The target is an exonuclease domain-containing protein from Rhodobacterales, and the sequence used here may be just one domain of it. The site of interest is built from helices and neighbouring loops, with a mix of nonpolar, polar and charged side chains.

Target sequence: MRAQDFIFLDFEASSLSPQSWPIEAGAAWLDEKGNACSWSSLIRPAPAWPRSDWADAAENVHGIPQQELDHAPEAGRAAQELAGLLAGRTPVADAPEFDQRWLERLFAVRPGLDVPLIRDFNDVADEAFDGLVLDRLYEKLSRQPRPHRAGPDALRMARAFAHARAIATGQRG

The starting design is a helical minibinder of 64 residues: EISFDEFREMVREKLEEIADEVEEKYGEEAGNALRKMIYRLFATDIAIIKLYFHVMEIIKEAEQ

This is the structural model for those sequences.
């Protein structure tokens, strides 16, 4: 298992309902030197997505007014960009029961995009690390600011994973 | 109106208090096991977000 084989995903969404739709996608990965890289995009909702499915509590968390999305990249463009980043990598997220649905909904706007299965971050962490190293991963994750925006939130996972890997390979942390 | 960040910190404080009580009553190993679970719960905090949504719905209904 190589840390560079993973890509960490996060979404912000209109709500947590079954009809919810993604408003922001974020991805983070490690380059060949182990440096964290990230990408994010707001998403202009596709015509078929129910704009009325909008929870005030979700907006209180992410801070993105619905009208801001009118200026965002089209959903098809966001889907194509994210698909290019996922190619050759294993996607990982902290809430895959939701992130999987939002990924599927986003990719559905473009014919021919394959939707990969998102792995649970906790499962990946448990497979990769144990004992004190695993504790340090979660400590690093919990100590980072969490602005509830998809790019920075994805980056938190990548940085926590990189931190744990450095400890596991004997680098001073 | 309570923000998510304020709500999250309130929940964390209460869970840490429970961990302290578990340690006092059942020993350091038990208390630390619970603190480890708390760290994981808050690192991937979807359960806390779901609780916040429900609390905010309840408050909104009570104010009507």
């Amino acid at each position: 298992m190589r840390a560079q084989d993973f890509i960490f995903l996060d979404f912000e969404a209109s709500s947590l309902s079954p009809q919810s739709w993604p408003i922001e996608a974020g991805a983070a990965w490690l380059d060949e030197k182990g440096n964290a890289c990230s990408w994010s995009s707001l998403i202009r909702p596709a015509p078929a997505w129910p704009r009325s499915d909008w929870a005030d509590a979700a907006e209180n968390v992410h801070g993105i007014p619905q009208q801001e999305l009118d200026h965002a990249p089209e959903a098809g463009r966001a889907a194509q960009e994210l698909a290019g980043l996922l190619a050759g990598r294993t996607p990982v997220a902290d809430a895959p029961e939701f992130d999987q649905r939002w990924l599927e909904r986003l990719f559905a706007v473009r014919p021919g995009l394959d939707v990969p299965l998102i792995r649970d971050f906790n499962d990946v962490a448990d497979e990769a690390f144990d004992g004190l190293v695993l504790d340090r991963l979660y400590e690093k994750l919990s100590r980072q600011p969490r602005p509830h925006r998809a790019g920075p939130d994805a980056l938190r996972m990548a940085r926590a994973f990189a931190h744990a890997r450095a400890i596991a390979t004997g680098q001073r942390g | 109106e309570i923000s998510f960040d304020e709500f999250r910190e309130m929940v964390r404080e209460k869970l840490e208090e429970i961990a302290d009580e578990v340690e006092e009553k059942y020993g350091e190993e038990a208390g630390n096991a619970l603190r480890k679970m708390i760290y994981r719960l808050f690192a991937t905090d979807i359960a806390i977000i779901k609780l916040y949504f429900h609390v905010m719905e309840i408050i909104k209904e009570a104010e009507q």

All structures and binding effects below come from a model, and none is an experimental finding. Each round makes replacements in the working design, the best binder so far, and is compared with it. Replaced residues always belong to the binder.

## Round 1: positions 1 and 52

Glu1Arg reverses a charge at the binder's tip, and Tyr52Val shrinks a side chain in helix 3. The starting design cannot be placed reliably on the target, so neither old residue has known partners. The variant is a poorer predicted binder and is dropped. Its placement is also uncertain, leaving no contacts to interpret.

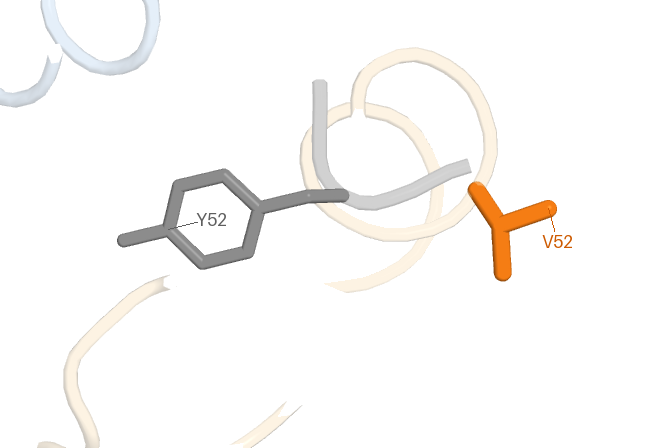
Tyr52Val, with the old binder laid onto the new pose and no target residue near enough to draw; close-ups show old side chains gray, new ones orange and target residues blue. These views use one predicted model apiece and draw its polar contacts as dashes; the text counts only contacts that most of the models share.

## Round 2: positions 40 and 52

Arg40Lys keeps a positive charge in helix 2, while Tyr52Arg adds one to helix 3. The old contacts are again unknown. This pair makes a poorer predicted binder, still without a dependable pose to explain why.

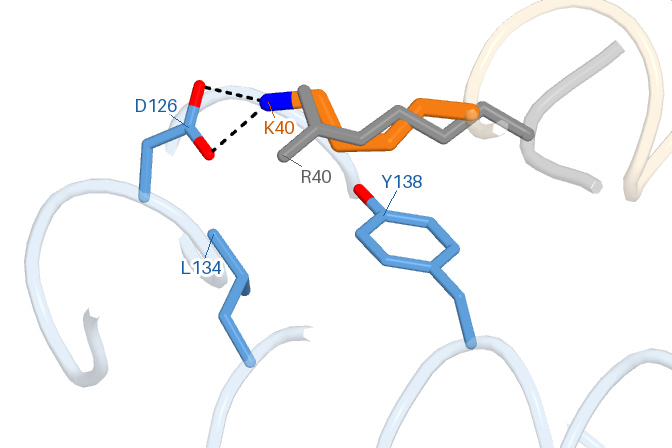
Arg40Lys beside target Asp126, Leu134 and Tyr138.

## Round 3: positions 4, 36 and 52

Phe4Met, Lys36His and Tyr52Trp alter each helix, at positions with no established partners. The result is a poorer predicted binder whose position remains unresolved. The starting design stays as the working design.

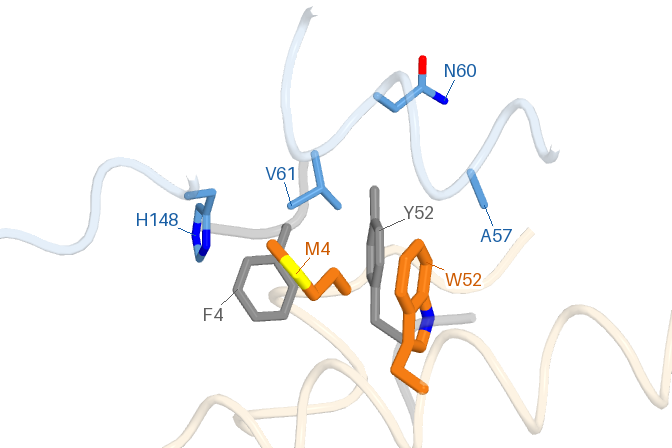
Phe4Met and Tyr52Trp near target Ala57, Asn60, Val61 and His148.

## Round 4: positions 1, 10 and 12

Glu1Met changes the tip, and Met10Lys and Arg12Trp change helix 1. None of the old residues has a reliable contact.

The variant is a far better predicted binder and becomes the working design, now with a defined pose. Trp12 lies against target Ser142 and Arg143, while Met1 and Lys10 make no lasting contact. A broad indole ring can cover a small residue and an arginine's long side chain, so Trp12 is the likeliest contributor, although it is not tested alone.

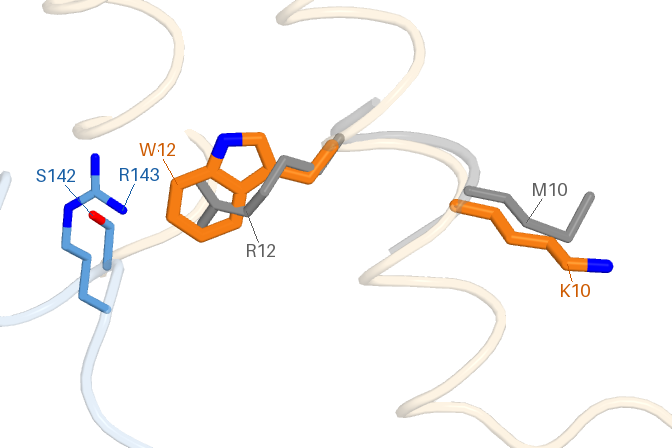
Arg12Trp and Met10Lys, with target Ser142 and Arg143.

## Round 5: positions 3 and 52

Ser3Pro changes a loop residue with no stable partner. Tyr52Phe removes the hydroxyl from a ring resting on target Val61.

Together they give a poorer predicted binder and are not kept. Pro3 grazes target Asn60, Phe52 reaches Ala57 and Asn60 as well as Val61, and the backbone of binder Ile2 and Phe4 hydrogen-bonds to Asn60. These added contacts do not explain the decline.

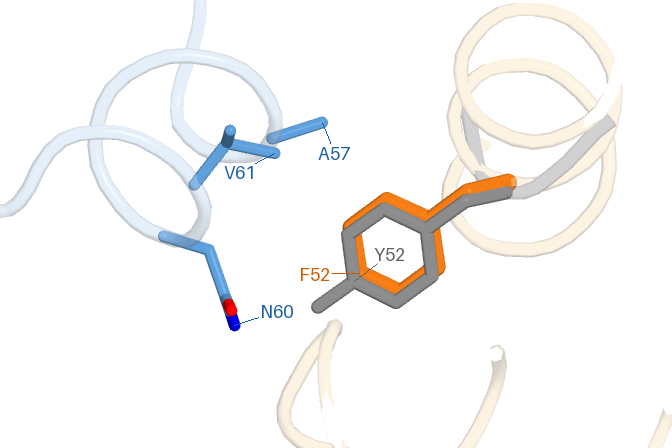
Tyr52Phe beside target Ala57, Asn60 and Val61.

## Round 6: positions 12, 43 and 45

The replacements are Trp12Arg, Ala43Gly and Asp45Glu. Trp12 covers target Ser142 and Arg143. Ala43 nestles against Tyr138, Leu141 and Ser142, with its backbone hydrogen-bonded to Arg156, and Asp45 forms a salt bridge with Arg146.

This is a far poorer predicted binder, and it is discarded. Glu45 keeps the salt bridge and Gly43 makes backbone bonds to Arg146 and Arg156, but the packing at 12 and 43 is gone. Binder Arg8 and Lys60 also lose their links to target Ser142 and Asp56. Stripping away both ring and methyl group probably costs more than the polar contacts can repay.

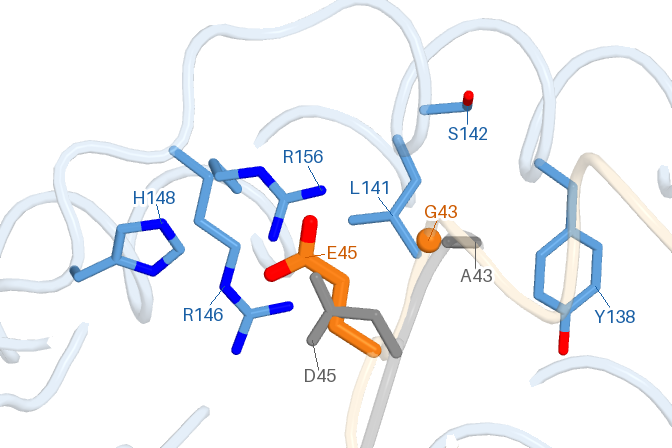
Ala43Gly and Asp45Glu among target Tyr138, Leu141, Ser142, Arg146 and Arg156.

## Round 7: positions 12 and 36

Trp12Leu puts a smaller nonpolar group over target Ser142 and Arg143. Lys36Arg changes the residue that lies along target Asp135 and pairs with its charge.

A poorer predicted binder results, so neither is retained. Arg36 preserves the salt bridge, but Leu12 only brushes Ser142. Binder Tyr39 takes over from Ala43 against Ser142, and binder Glu16 pairs with Arg143. Leucine seems too small to stand in for the indole.

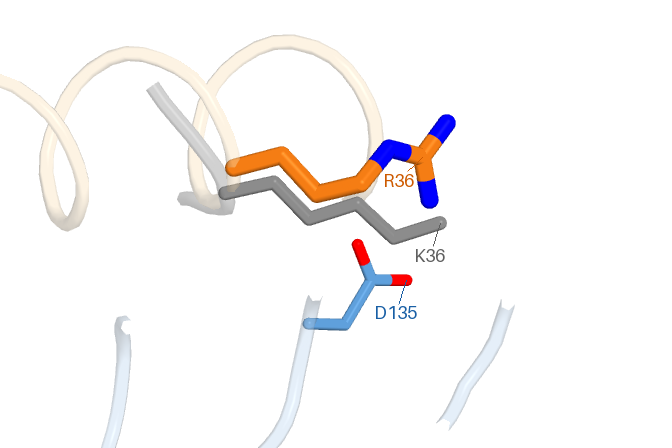
Lys36Arg next to target Asp135.

## Round 8: positions 12, 50 and 53

Trp12Gln comes with Lys50Met and Phe53Ile. Besides Trp12's contacts with target Ser142 and Arg143, Lys50 leans on Phe98, and Phe53 fits against Leu16, Ala57 and Ala58.

The variant is set aside as a far poorer predicted binder. Ile53 keeps those partners and Met50 adds Leu16, but Gln12 holds nothing steadily. Despite some gains elsewhere, binder Asp5 and Arg8 lose their hydrogen bonds and Ile46 leaves target Phe98. This suggests that Trp12 helps seat helix 1.

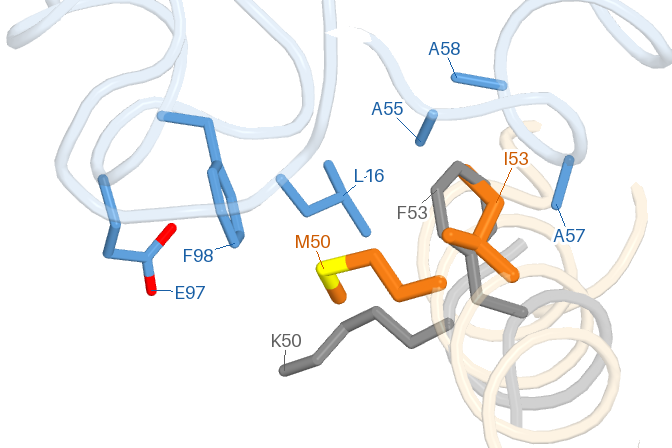
Phe53Ile and Lys50Met near target Leu16, Ala57, Ala58 and Phe98.

## Round 9: positions 5, 46 and 50

Asp5Asn neutralizes a hydrogen-bond partner of target His148. Ile46Leu reshapes a side chain touching Ala95 and Phe98, and Lys50Phe puts a ring where lysine meets Phe98.

The combination is a poorer predicted binder and goes no further. Phe50 adds target Leu16, and binder Thr44 gains a backbone bond to Arg146. However, Leu46 loses Ala95, and Asn5 trades its hydrogen bond for a faint contact with Arg146. Either loss could outweigh the gains.

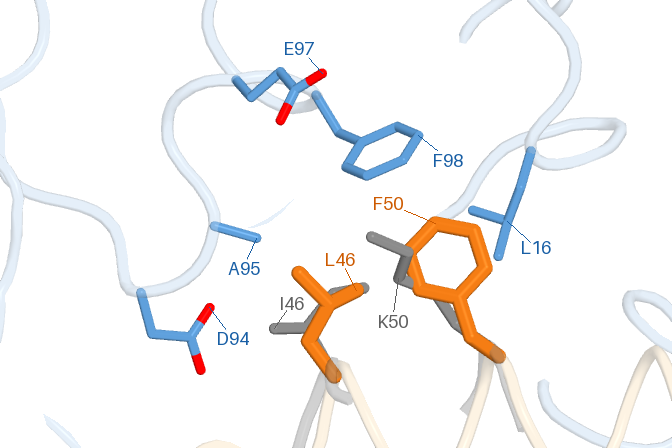
Ile46Leu and Lys50Phe near target Leu16, Ala95 and Phe98.

## Round 10: positions 40, 44 and 53

Next come Arg40Asn, Thr44Val and Phe53Ile. Arg40 forms a salt bridge with target Asp126 and lies against Tyr138. Thr44 touches Asp94, and Phe53 covers Leu16, Ala57 and Ala58.

The design becomes a far poorer predicted binder, and all three are rejected. No reliable pose survives. Short, neutral asparagine cannot make the salt bridge, which is a plausible cause, though the other replacements may contribute.

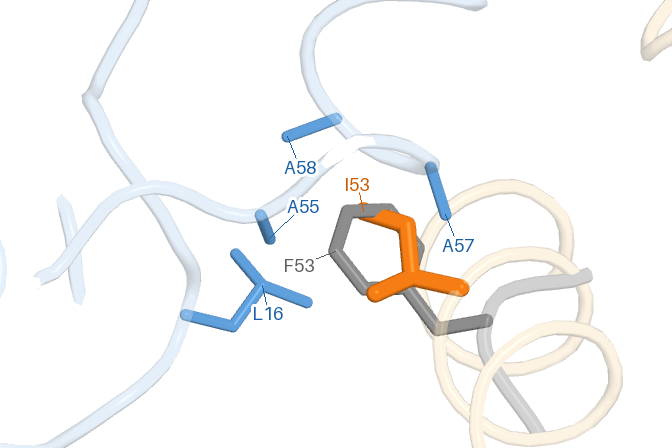
Phe53Ile near target Leu16, Ala55, Ala57 and Ala58.

## Round 11: positions 4, 40 and 42

Phe4Leu removes a ring from target Val61 and His148, Arg40Lys changes the partner of Asp126 and Tyr138, and Phe42Leu alters a residue that just reaches Ser142.

Although each is chemically conservative, the sum is a far poorer predicted binder, and it is dropped. The model can no longer place it with confidence. Several modest losses of fit may be adding up.

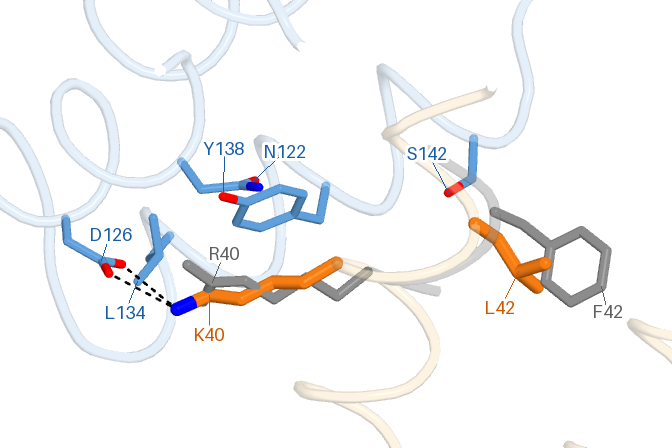
Arg40Lys and Phe42Leu near target Asp126, Tyr138 and Ser142.

## Round 12: positions 13 and 52

Glu13Asp shortens a residue with no lasting target contact, and Tyr52Phe again changes the ring on target Val61.

The working design stays, because this variant is a poorer predicted binder. Asp13 finds no partner, Phe52 again adds Ala57 and Asn60, and the backbone of binder Phe4 bonds to Asn60. The contacts offer no explanation, but the repeat of round 5's outcome hints that the tyrosine hydroxyl is useful.

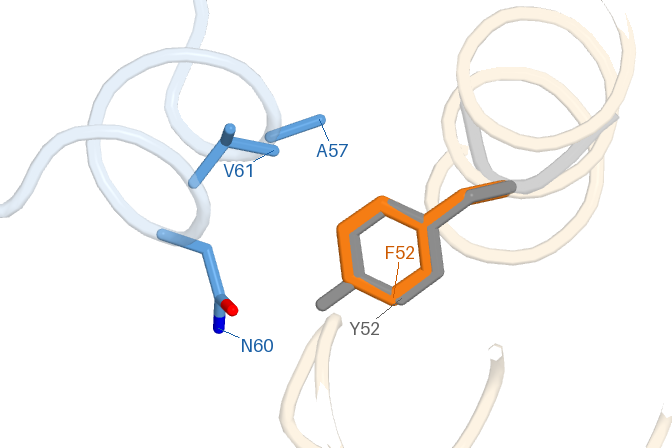
Tyr52Phe with target Ala57, Asn60 and Val61.

## Round 13: positions 50, 53 and 56

Lys50Arg, Phe53Glu and Met56Leu all fall in helix 3. Lys50 touches target Phe98, Phe53 spans Leu16, Ala57 and Ala58, and Met56 rests on Ala57.

They yield a far poorer predicted binder and are abandoned. Arg50 adds Leu16 and Leu56 keeps Ala57, but Glu53 retains only Ala57. Binder Asp5 also loses its bond to target His148. A carboxylate on this nonpolar patch is the likely problem, since it must shed water without gaining a charged partner.

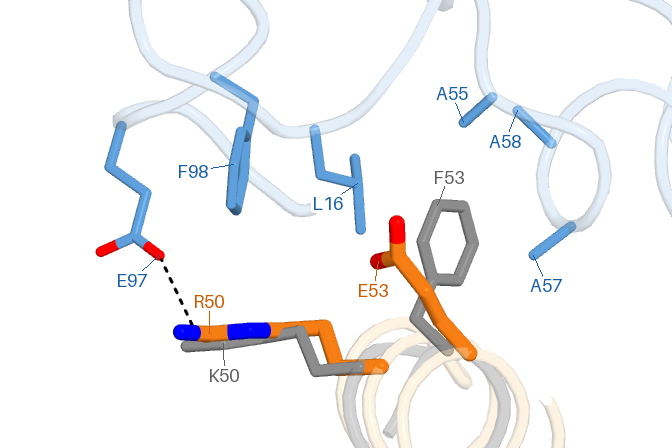
Phe53Glu and Lys50Arg near target Leu16, Ala57, Ala58 and Phe98.

## Round 14: positions 39 and 47

Tyr39Trp enlarges a ring lying on target Tyr138 and Glu139. Ala47Glu adds a charge where alanine has no steady partner.

This variant is a better predicted binder and takes over as the working design. Trp39 keeps both contacts and extends to target Asp135. Glu47 sits near target Glu97, where like charges should repel. The wider ring therefore seems the likelier source of the gain, though the two replacements are not separated.

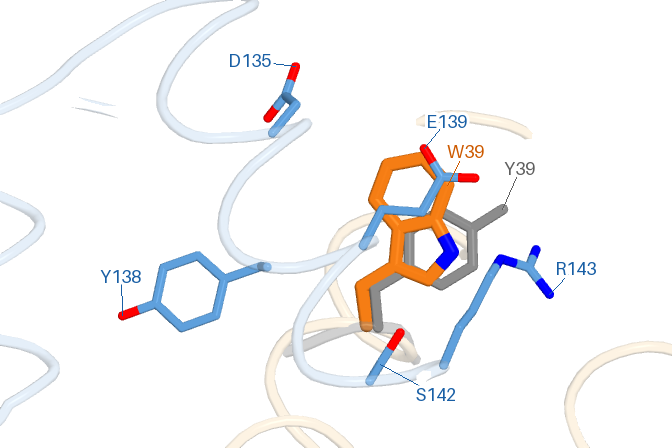
Tyr39Trp beside target Asp135, Tyr138 and Glu139.

## Round 15: positions 5, 8 and 43

This round combines Asp5Asn, Arg8Glu and Ala43His. Asp5 hydrogen-bonds to target His148, and Arg8 to the backbone of Ser142. Ala43 tucks against Tyr138, Leu141 and Ser142, with backbone bonds to Arg146 and Arg156.

The outcome is a far poorer predicted binder, which is not kept. The pose shifts: His43 meets target Asp94, Glu8 bonds to His148, and Asn5 only skims that histidine. Other contacts form, but binder Trp12 leaves Ser142 and Arg143, and Trp39 leaves Asp135. Histidine probably cannot fit where alanine sat, and the charge reversal at 8 may add to the displacement.

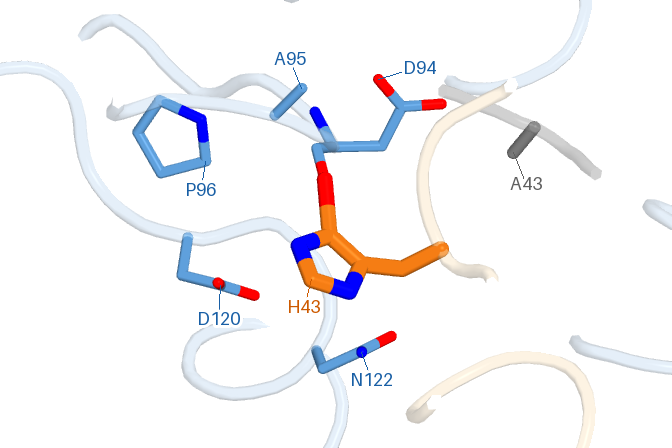
Ala43His near target Asp94, Ala95 and Asn122, with the old binder laid onto the new pose.

## Round 16: positions 36, 40 and 53

Lys36Ile and Arg40Lys change the residues that form salt bridges with target Asp135 and Asp126, respectively. Phe53Tyr adds a hydroxyl to the ring on Leu16, Ala57 and Ala58.

The variant proves a poorer predicted binder and is dropped. Tyr53 keeps its partners, Ile36 still touches Asp135 and Lys40 still lies on Tyr138, but both salt bridges vanish, which probably explains the decline. Even with its positive charge, lysine apparently lacks the reach or geometry of arginine at 40.

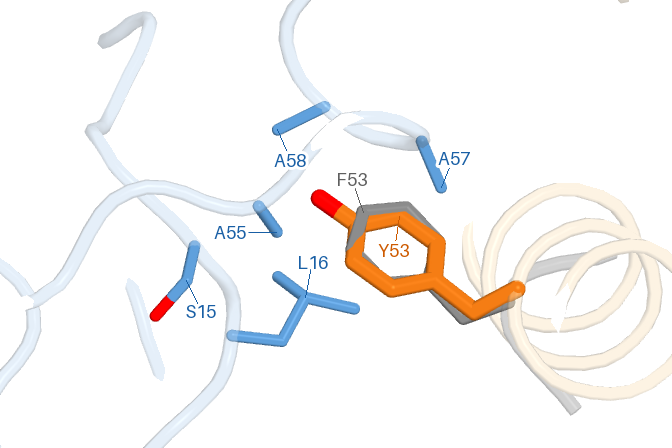
Phe53Tyr near target Leu16, Ala57 and Ala58.

## Round 17: positions 12, 40 and 52

Trp12Thr, Arg40Phe and Tyr52Leu affect all three helices. Trp12 covers target Ser142 and Arg143, Arg40 engages Asp126 and Tyr138, and Tyr52 touches Ala57 and Val61.

What emerges is a far poorer predicted binder, also rejected. Its placement is uncertain, perhaps because two rings and a salt bridge are removed at once.

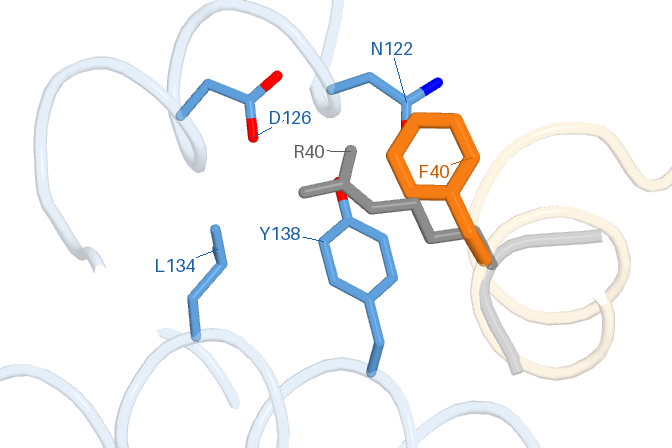
Arg40Phe near target Asp126, Leu134 and Tyr138, with the variant laid onto the earlier design's pose.

## Round 18: positions 4, 40 and 60

Phe4Asn makes the residue on target Val61 and His148 polar. Arg40His shortens the partner of Asp126 and Tyr138, and Lys60His changes a residue in light contact with Asp56.

The working design stands, as this is a far poorer predicted binder. There is no trustworthy pose to inspect, but losing Phe4's packing and Arg40's charge is a reasonable explanation.

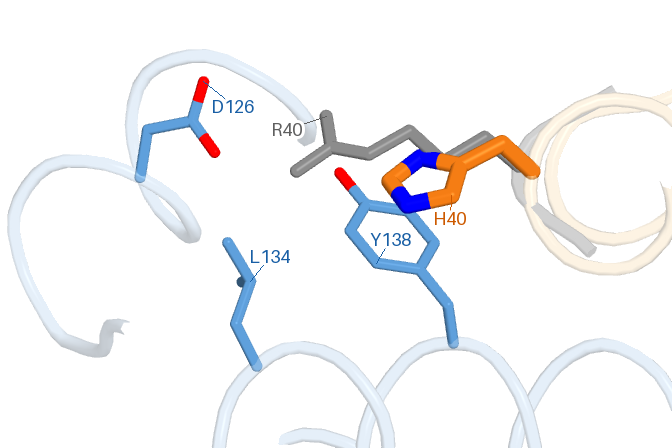
Arg40His beside target Asp126, Leu134 and Tyr138.

## The resulting design

The best design is that of round 14, carrying Glu1Met, Met10Lys, Arg12Trp, Tyr39Trp and Ala47Glu. It is a far better predicted binder than the start, and its interface is modelled with confidence.

Final sequence: MISFDEFREKVWEKLEEIADEVEEKYGEEAGNALRKMIWRLFATDIEIIKLYFHVMEIIKEAEQ

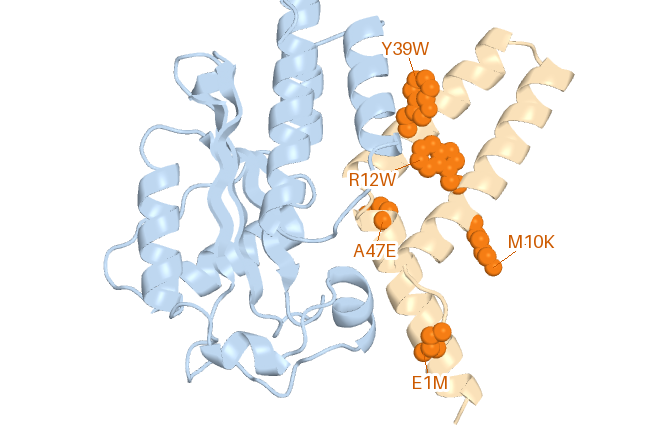
The whole final complex, with the target pale blue, the binder pale orange and side chains that differ from the start as orange spheres.

## What this target wants

Because replacements came in groups, the preference at any one position is an inference. The predictions favor broad aromatic side chains along the target helix running from Asp135 to Arg143: binder Trp12 over Ser142 and Arg143, and Trp39 over Asp135, Tyr138 and Glu139. Binder position 43 appears to need alanine, which fills a tight space while its backbone bonds to target Arg146 and Arg156.

They also favor nonpolar cover elsewhere, with binder Phe53 on target Leu16, Ala57 and Ala58, Ile46 on Ala95 and Phe98, and Phe4 and Tyr52 on Val61.

Polar pairs complete the modelled interface. Binder Arg40 meets target Asp126, and every variant replacing it is a poorer predicted binder. Binder Lys36, Asp45 and Lys50 pair with target Asp135, Arg146 and Glu97, respectively, while binder Asp5 and Arg8 hydrogen-bond to target His148 and the Ser142 backbone.

The predictions argue against smaller or polar residues at binder position 12, glycine or bulk at 43, an acid at 53, and giving up the salt bridges at 36 and 40. Extra contacts alone, as with Phe52, need not make a better predicted binder.